Engineer: The target is a universal stress protein from Enterobacteriaceae.

Target sequence: MYNTILMPVDVFEMELSDKAIRHAEFLAQEEGIIHLLHVLPGSANLSLHRFAADIRRFEEHLEAEANQRLQTLKQHFTLPESRLRSHVRFGSVRDEVNAMAKELHADVVVIGSHDPSITTHLLGSNASSVVRHAHVPVFVVR

Starting minibinder: SLEEAEEELEEELEKLRKKYEKIVEKVEDEEKKEKLRIILILLIRLIRSAFQRGAPKEAIEGLLELMRKIIKGLAIQVKEELEERKKKRKKKN

Folding the sequences together gives this model.
């Protein structure tokens, strides 16, 4: 039984497929909670000291947009909203997915992927990196 | 017209993209360079998305000004980093 399911998603570039949603909901069954996670690139390593406030303001706009799109994405699930959680993190997809899986004691990471977007493509092969570095089961929906 | 406003926006975004890319090319750290390019793509996409959703003209201009400030800050940082590297090379010679 999968009580805690983590779904990394890219809400800017592609819709999560209906197939991936249905598999995640099947794994959740009666009591499982699905956590949607969108990872945005972090600016901490860029050393933009004097102008860091402008970058942070940009990150605030991105975070707000990502949260709005995550709320819209929840509408494609048949589970009640009480069984859906959404998260926005800044960093690398690999590190943030692994950190959240550990934090939540996730039972499985479900990855649904169509063609990667320009943004997802430039962040590298996110699904491949998650599969190679995961410490929990990974369910890849094609 | 809306079509004329979209064309003006795209011209300004292309101008800012070129300025940004010129600065990023001077960055020696390949990981930092890659992250900066991803940030550029997201900046442009955010502004385009806001325009397509019918955001007020003031909001679009605010995002463009934010982009200009980021470009200015990046230019200063890269210039300082290049000057630091030149000083280190002279000390070794």
């Amino acid at each position: 039984m999968y009580n805690t399911i983590l779904m990394p998603v890219d809400v800017f570039e592609m819709e999560l497929s209906d197939k991936a949603i249905r598999h995640a909901e099947f794994l959740a069954q009666e009591e499982g909670i699905i956590h949607l996670l969108h990872v945005l690139p972090g600016s901490a390593n860029l050393s933009l000291h004097r102008f860091a406030a402008d970058i942070r303001r940009f990150e605030e706009h991105l975070e707000a947009e990502a949260n709005q799109r995550l709320q819209t994405l929840k509408q494609h699930f048949t589970l009640p909203e009480s069984r859906l959680r959404s998260h926005v993190r800044f960093g690398s997809v690999r590190d943030e997915v692994n950190a959240m899986a550990k934090e939540l004691h996730a039972d499985v990471v479900v990855i649904g992927s169509h063609d990667p977007s320009i943004t997802t493509h430039l962040l590298g092969s996110n699904a491949s990196s998650v599969v190679r570095h995961a410490h929990v089961p990974v369910f890849v929906v094609r | 017209s809306l079509e004329e406003a979209e064309e003006e926006l795209e011209e300004e975004l292309e101008k800012l993209r070129k300025k940004y890319e010129k600065i990023v090319e001077k960055v020696e750290d390949e990981e930092k360079k890659e992250k900066l390019r991803i940030i550029l793509i997201l900046l442009i996409r955010l502004i385009r998305s806001a325009f397509q959703r019918g955001a007020p003209k003031e909001a679009i201009e605010g995002l463009l000004e934010l982009m200009r400030k980021i470009i200015k800050g990046l230019a200063i940082q890269v210039k300082e980093e290049l000057e630091e590297r030149k000083k280190k090379r002279k000390k070794k010679n």

Analyst: Every structure and every effect of an edit discussed here is computed, not measured.

Engineer: The first step is I70S. Binder I70, on helix 3, rests against target D54, I55 and F58. Is that edit bad news for binding?

Analyst: Yes, predicted binding suffers badly, so the starting design remains the incumbent. The variant has no reliable placement on the target. Serine is probably too small and polar to cover that largely hydrophobic patch.

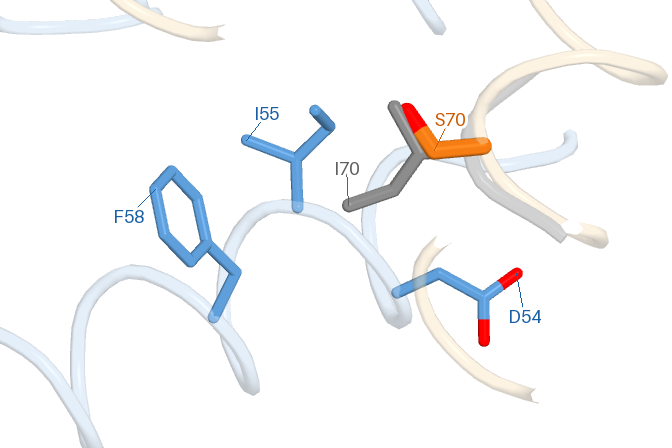
I70S laid onto the earlier design's pose, with the old side chain gray, the new one orange, and target D54, I55 and F58 blue. The close-ups each come from a single predicted structure, whose polar contacts are dashed; some don't hold up in repeat predictions, and the text doesn't count them.

Engineer: Binder I41, on helix 2, has no steady target contact, while K69, on helix 3, touches target D54. Is I41E+K69M expected to enhance or reduce affinity?

Analyst: It's expected to reduce it sharply, leaving the binding mode uncertain. Losing a positive charge beside an aspartate may hurt, but the two edits can't be separated here.

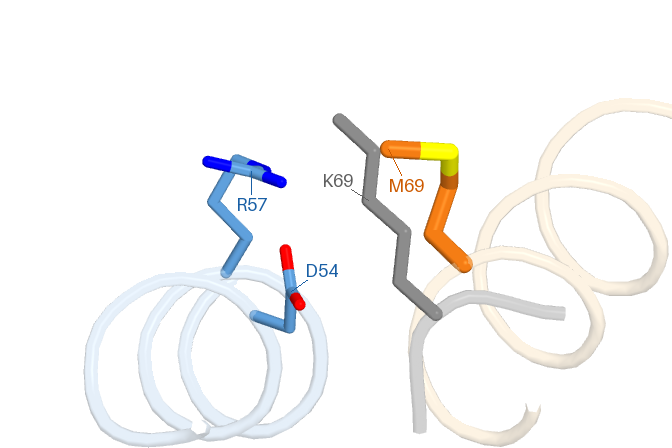
K69M near target D54 and R57.

Engineer: What about R53K+I70Y? Binder R53, on helix 2, forms a salt bridge with target E65, and binder I70 covers the patch around target I55. Worth it?

Analyst: Probably not; binding is predicted to fall steeply. No dependable complex emerges. Lysine keeps the charge with less reach, and tyrosine may crowd the patch. Either could be responsible.

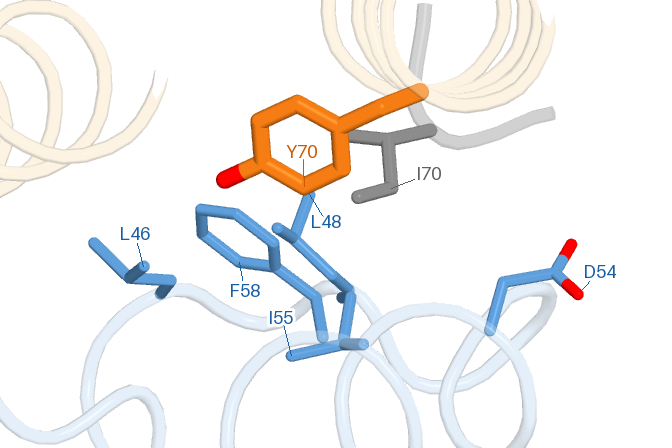
I70Y among target L46, L48, D54, I55 and F58.

Engineer: Binder L46, on helix 2, meets target F58, H61 and E65, and binder L63, on helix 3, meets that same histidine. Is L46M+L63I worth synthesizing for tighter binding?

Analyst: No, it's predicted to bind far worse, with no settled pose. Both edits stay hydrophobic, which suggests that shape matters in at least one of these positions.

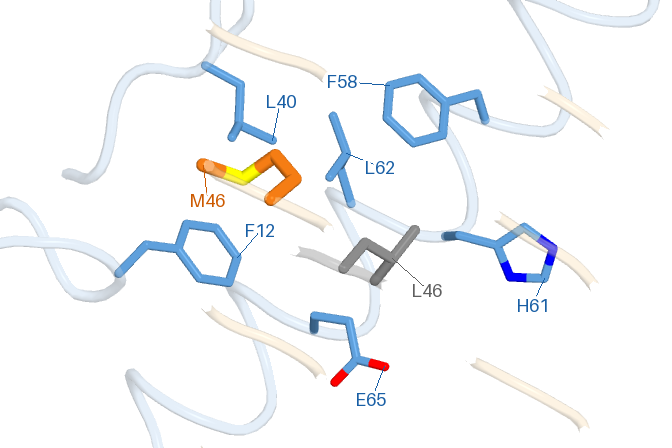
L46M near target F58, H61, L62 and E65.

Engineer: On binder helix 3, Q77 hydrogen-bonds to the backbone of target S47, and E80 grazes target H49. Is Q77S+E80Q bad news?

Analyst: Yes, predicted binding suffers, and the placement becomes unclear. Serine may be too short to reach the target loop, though the lost charge could contribute too.

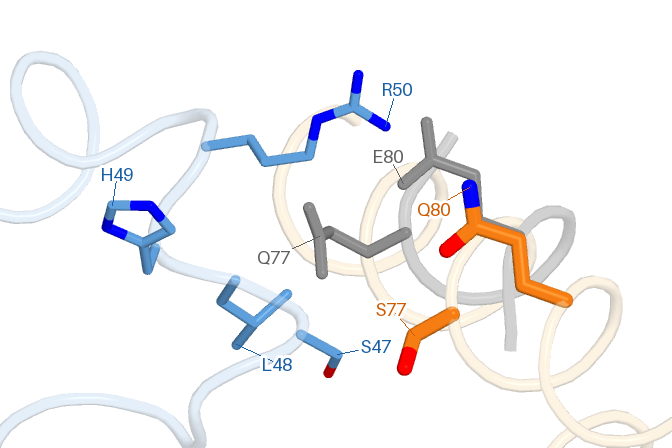
Q77S+E80Q beside target S47, L48, H49 and R50.

Engineer: Q77N changes only that binder glutamine, the partner of target S47. Enhancing or reducing?

Analyst: Expected to be reducing, again without a trustworthy pose. Asparagine keeps the amide but is one carbon shorter. Together with the serine variant, that points to a need for reach.

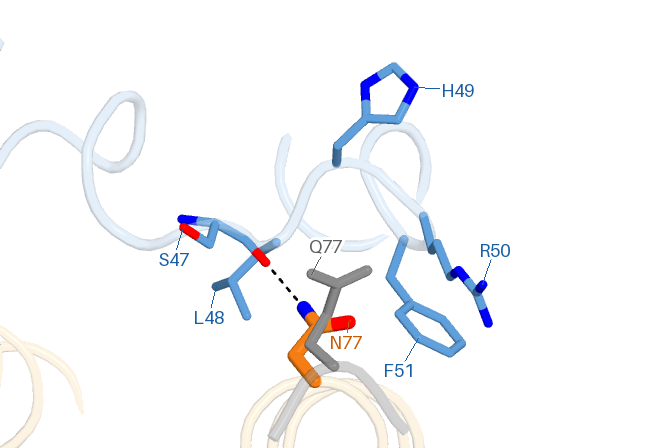
Q77N beside target S47 through F51.

Engineer: Consider K69I by itself, replacing the binder lysine that lies against target D54. Worth it?

Analyst: Probably not; binding is predicted to fall, and the new contacts can't be read reliably. Isoleucine, like methionine earlier, removes a positive charge near the aspartate, a plausible cost in both variants.

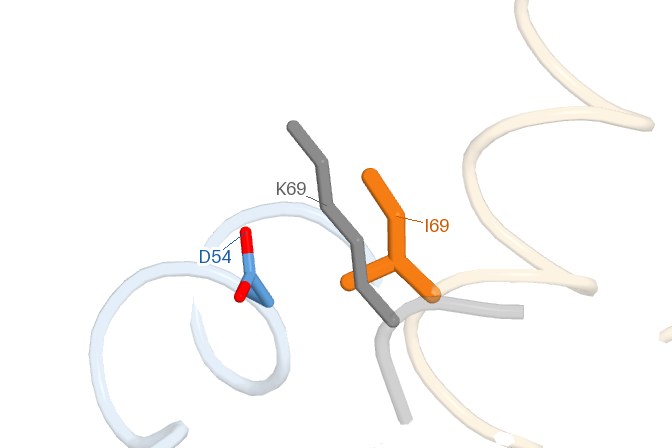
K69I next to target D54.

Engineer: Binder K32, on helix 2, touches target L46 and hydrogen-bonds to its backbone. Is K32L worth synthesizing?

Analyst: Yes, likely worth it. The predicted gain is large, and K32L joins the incumbent. The leucine only brushes target L46, S47 and L48, but contacts shift elsewhere. Binder I39, L46 and S49 pick up target I55, L62 and F12, respectively. Binder R45 loses its hydrogen bond to the backbone of target F12, and binder I70 leaves target F58. A nonpolar residue beside this leucine-bearing loop may let the binder settle differently, though the local contacts don't explain so large a gain.

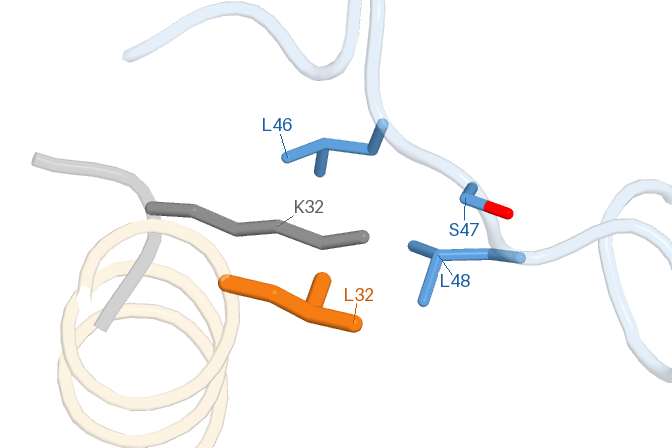
K32L beside target L46, S47 and L48.

Engineer: Binder L66, on helix 3, sits against target D54, R57 and F58. Is L66Q bad news for the new incumbent?

Analyst: Yes, predicted binding suffers heavily, and no clear arrangement appears. Glutamine likely puts a polar group where the phenylalanine ring and the arginine's carbon chain favor a hydrocarbon.

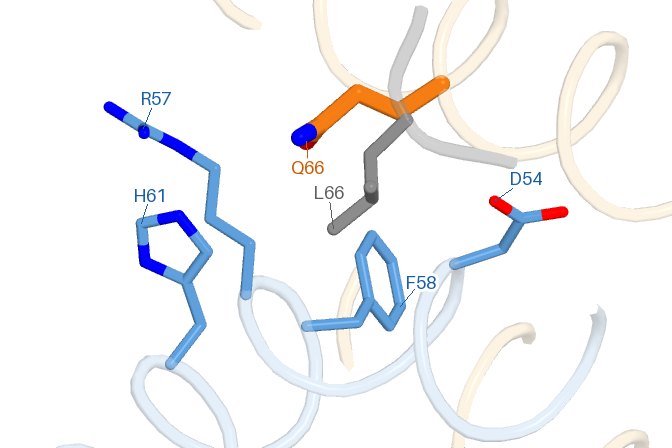
L66Q near target D54, R57, F58 and H61.

Engineer: And L66N, replacing the same leucine over target F58? Enhancing or reducing?

Analyst: Expected to be strongly reducing, with the pose unresolved. Asparagine resembles leucine in outline, so the two amide variants suggest this site needs hydrophobicity.

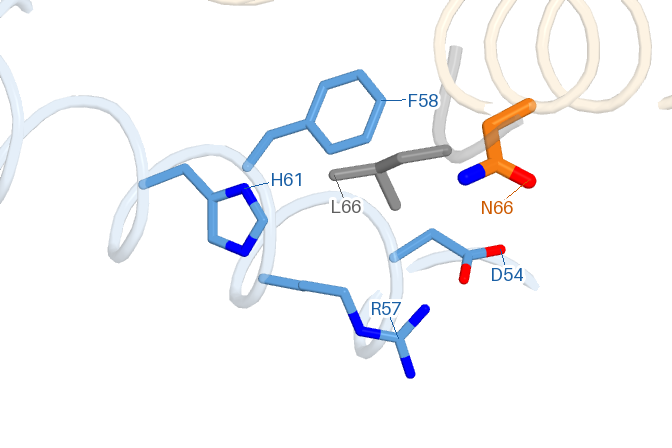
L66N near target D54, R57, F58 and H61.

Engineer: Binder L43, on helix 2, contacts target F58, and binder L74, on helix 3, contacts target F51. Is L43I+L74V worth it?

Analyst: Probably not; binding is predicted to drop a long way. The variant can't be placed with confidence. Beta-branched side chains may fit those rings poorly and are less favorable in helices, but neither edit is isolated.

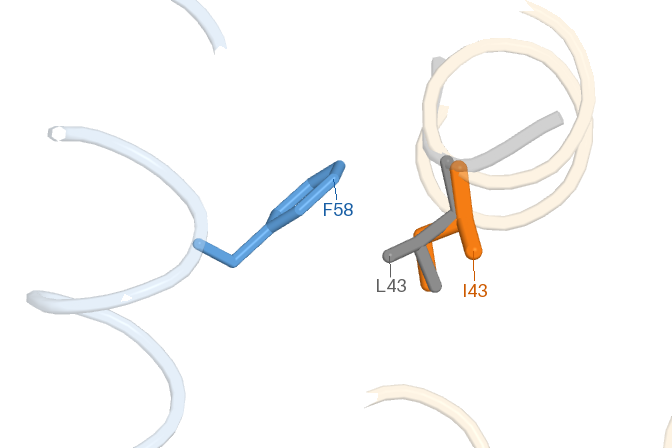
L43I next to target F58.

Engineer: Binder L42, on helix 2, lies against target P41, F58 and L62. Is L42E worth synthesizing for tighter binding?

Analyst: Probably not; predicted binding looks about unchanged, and the incumbent stays. Glutamate keeps target P41 and F58 but loses L62. Perhaps its carbon stem supplies contact while the charge reaches solvent.

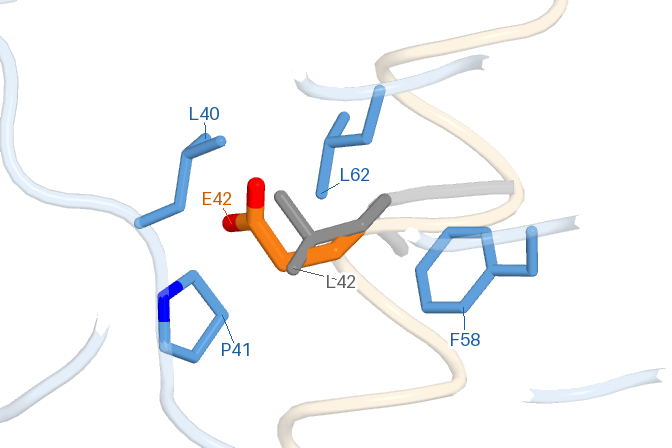
L42E among target L40, P41, F58 and L62.

Engineer: Binder A50, on helix 2, makes a backbone hydrogen bond to target E65. Is A50V bad news?

Analyst: No, good news: predicted binding rises, and the incumbent becomes K32L+A50V. Valine presses against target E65 in place of that hydrogen bond. Its extra carbons may fill space along the glutamate's side chain.

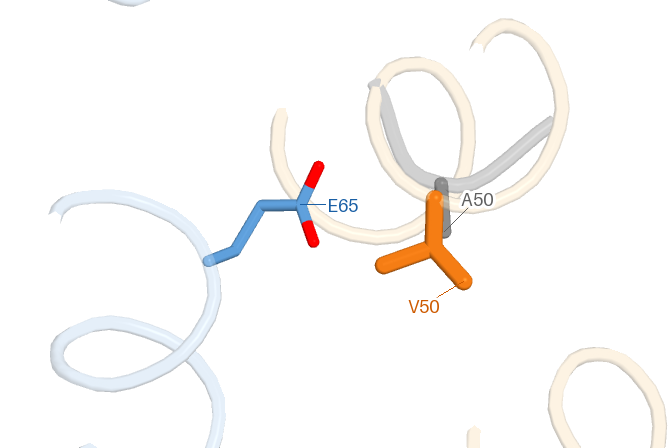
A50V next to target E65.

Engineer: Binder L42 still touches target P41, F58 and L62. Is L42A expected to enhance or reduce affinity?

Analyst: Expected to do neither, so the incumbent holds. Alanine keeps target P41 and F58 but not L62. Binder S49 gains a backbone hydrogen bond to target R69, while binder I39 loses target I55. As with glutamate, leucine's full bulk seems dispensable here.

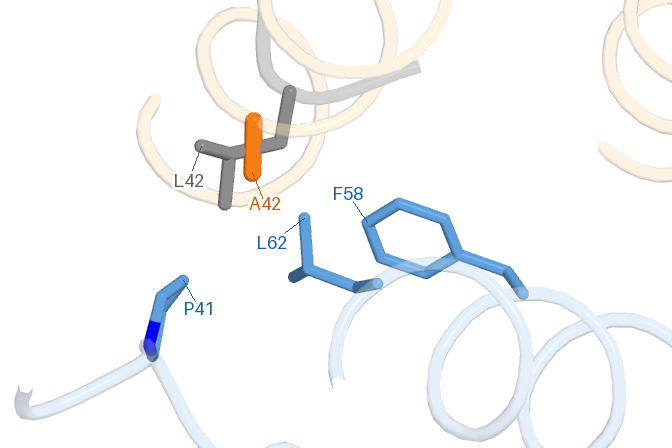
L42A near target P41, F58 and L62.

Engineer: How about L46A? That binder leucine now contacts target F58, H61, L62 and E65. Worth it?

Analyst: Probably not; a large fall in binding is predicted, with no convincing complex. Alanine likely leaves a cavity against the target helix.

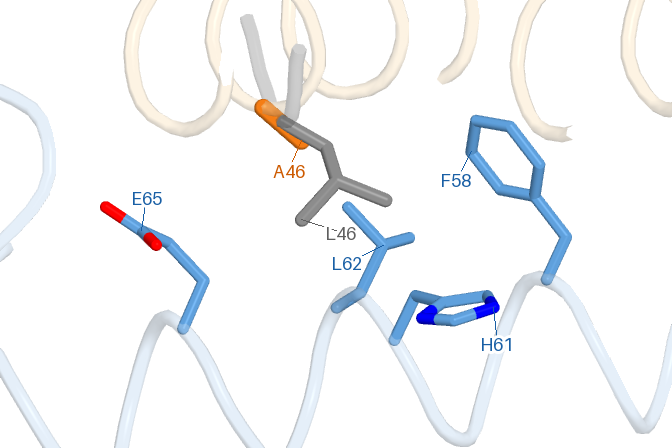
L46A facing target F58, H61, L62 and E65.

Engineer: Binder L42 meets target P41, F58 and L62, and binder I76, on helix 3, touches target R50. Is L42Y+I76E worth synthesizing?

Analyst: Yes, likely worth it. Predicted binding improves, and both edits enter the incumbent. Tyrosine keeps leucine's partners and adds target F12 and L40. Binder E76 stays against target R50. Binder E80 now touches that arginine too and hydrogen-bonds to target H49, while binder Q77 loses a hydrogen bond to the backbone of target R50. Wider coverage by the ring, negative charge near the arginine, or both could explain the gain.

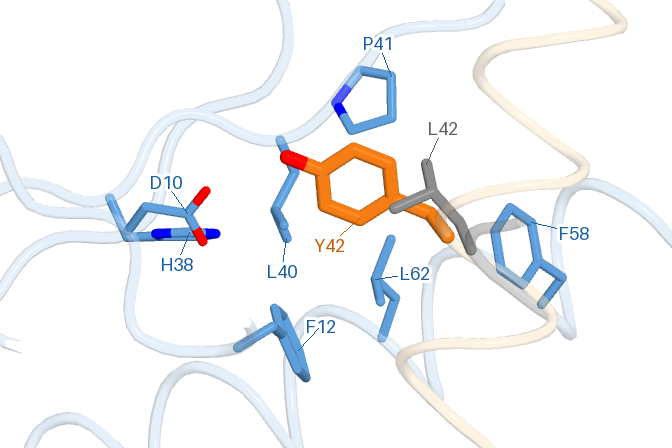
L42Y among target F12, L40, P41, F58 and L62.

Engineer: On binder helix 2, L36 skims target L48 and F51, and I39 contacts target I55. Is L36G+I39L bad news?

Analyst: Yes, predicted binding suffers, so neither is kept. Glycine makes no steady contact, although binder L39 reaches both target I55 and F58. Binder Y42 loses target L40, and binder Q77 loses its packing against target H49 and R50. Glycine may loosen the helix, or the new leucine may shift the fit.

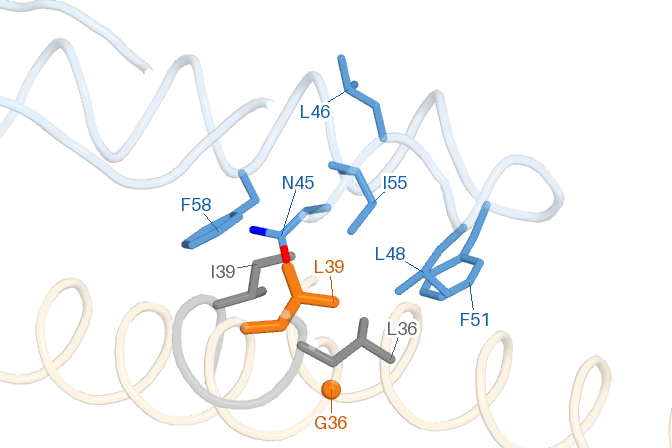
L36G+I39L near target L48, F51, I55 and F58.

Engineer: Binder Y42 spans target F12, L40, P41, F58 and L62. Is Y42W enhancing or reducing?

Analyst: Expected to be neither, so tyrosine stays. Tryptophan touches the same residues, while binder E76 loses contact with target R50. The larger ring apparently finds nothing more to gain.

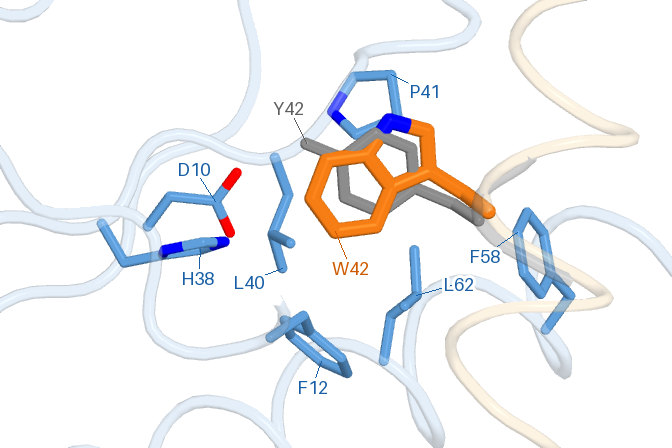
Y42W among target F12, L40, P41, F58 and L62.

Engineer: Which design comes out best overall?

Analyst: The incumbent with K32L+L42Y+A50V+I76E. It is predicted to bind far better than the start, and its interface is modelled with confidence.

Final sequence: SLEEAEEELEEELEKLRKKYEKIVEKVEDEELKEKLRIILIYLIRLIRSVFQRGAPKEAIEGLLELMRKIIKGLAEQVKEELEERKKKRKKKN

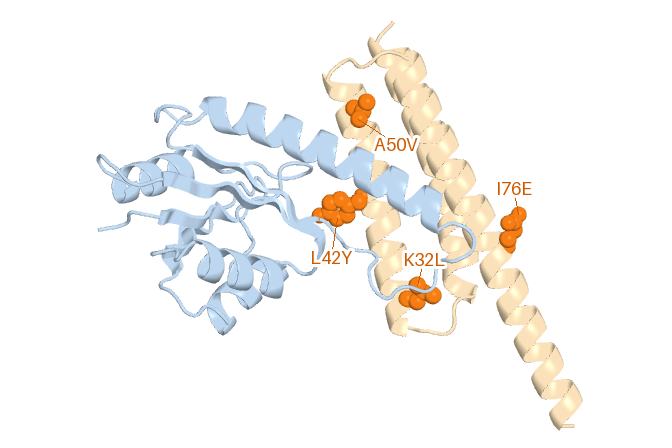
The final complex, with the target pale blue, the binder pale orange, and the side chains changed by K32L+L42Y+A50V+I76E as orange spheres.

Engineer: So what does this target want from a binder?

Analyst: The predictions favor a hydrophobic core over the target helix around F58 and the neighboring loop residue F51. Binder L46, L66 and I70 have the clearest support from single edits. Binder I39, L43, L63 and L74 also line that surface, but change only in pairs.

Along the target loop from L46 to R50, the favored binder has leucine rather than lysine at 32 and glutamine's reach at 77. It also keeps lysine at 69 beside target D54 and puts valine at 50 against target E65. Binder position 42 tolerates small or charged residues, while tyrosine there together with glutamate at 76 improves predicted binding. Modelled salt bridges surround the core: binder R45 with target D10 and E13, binder R53 with target E65, and binder E80 with target R50.

The predictions disfavor small or polar replacements in the core and shorter side chains at binder 77. The paired edits also advise caution with glycine inside a helix, and with swapping core leucines even for similar hydrophobic residues.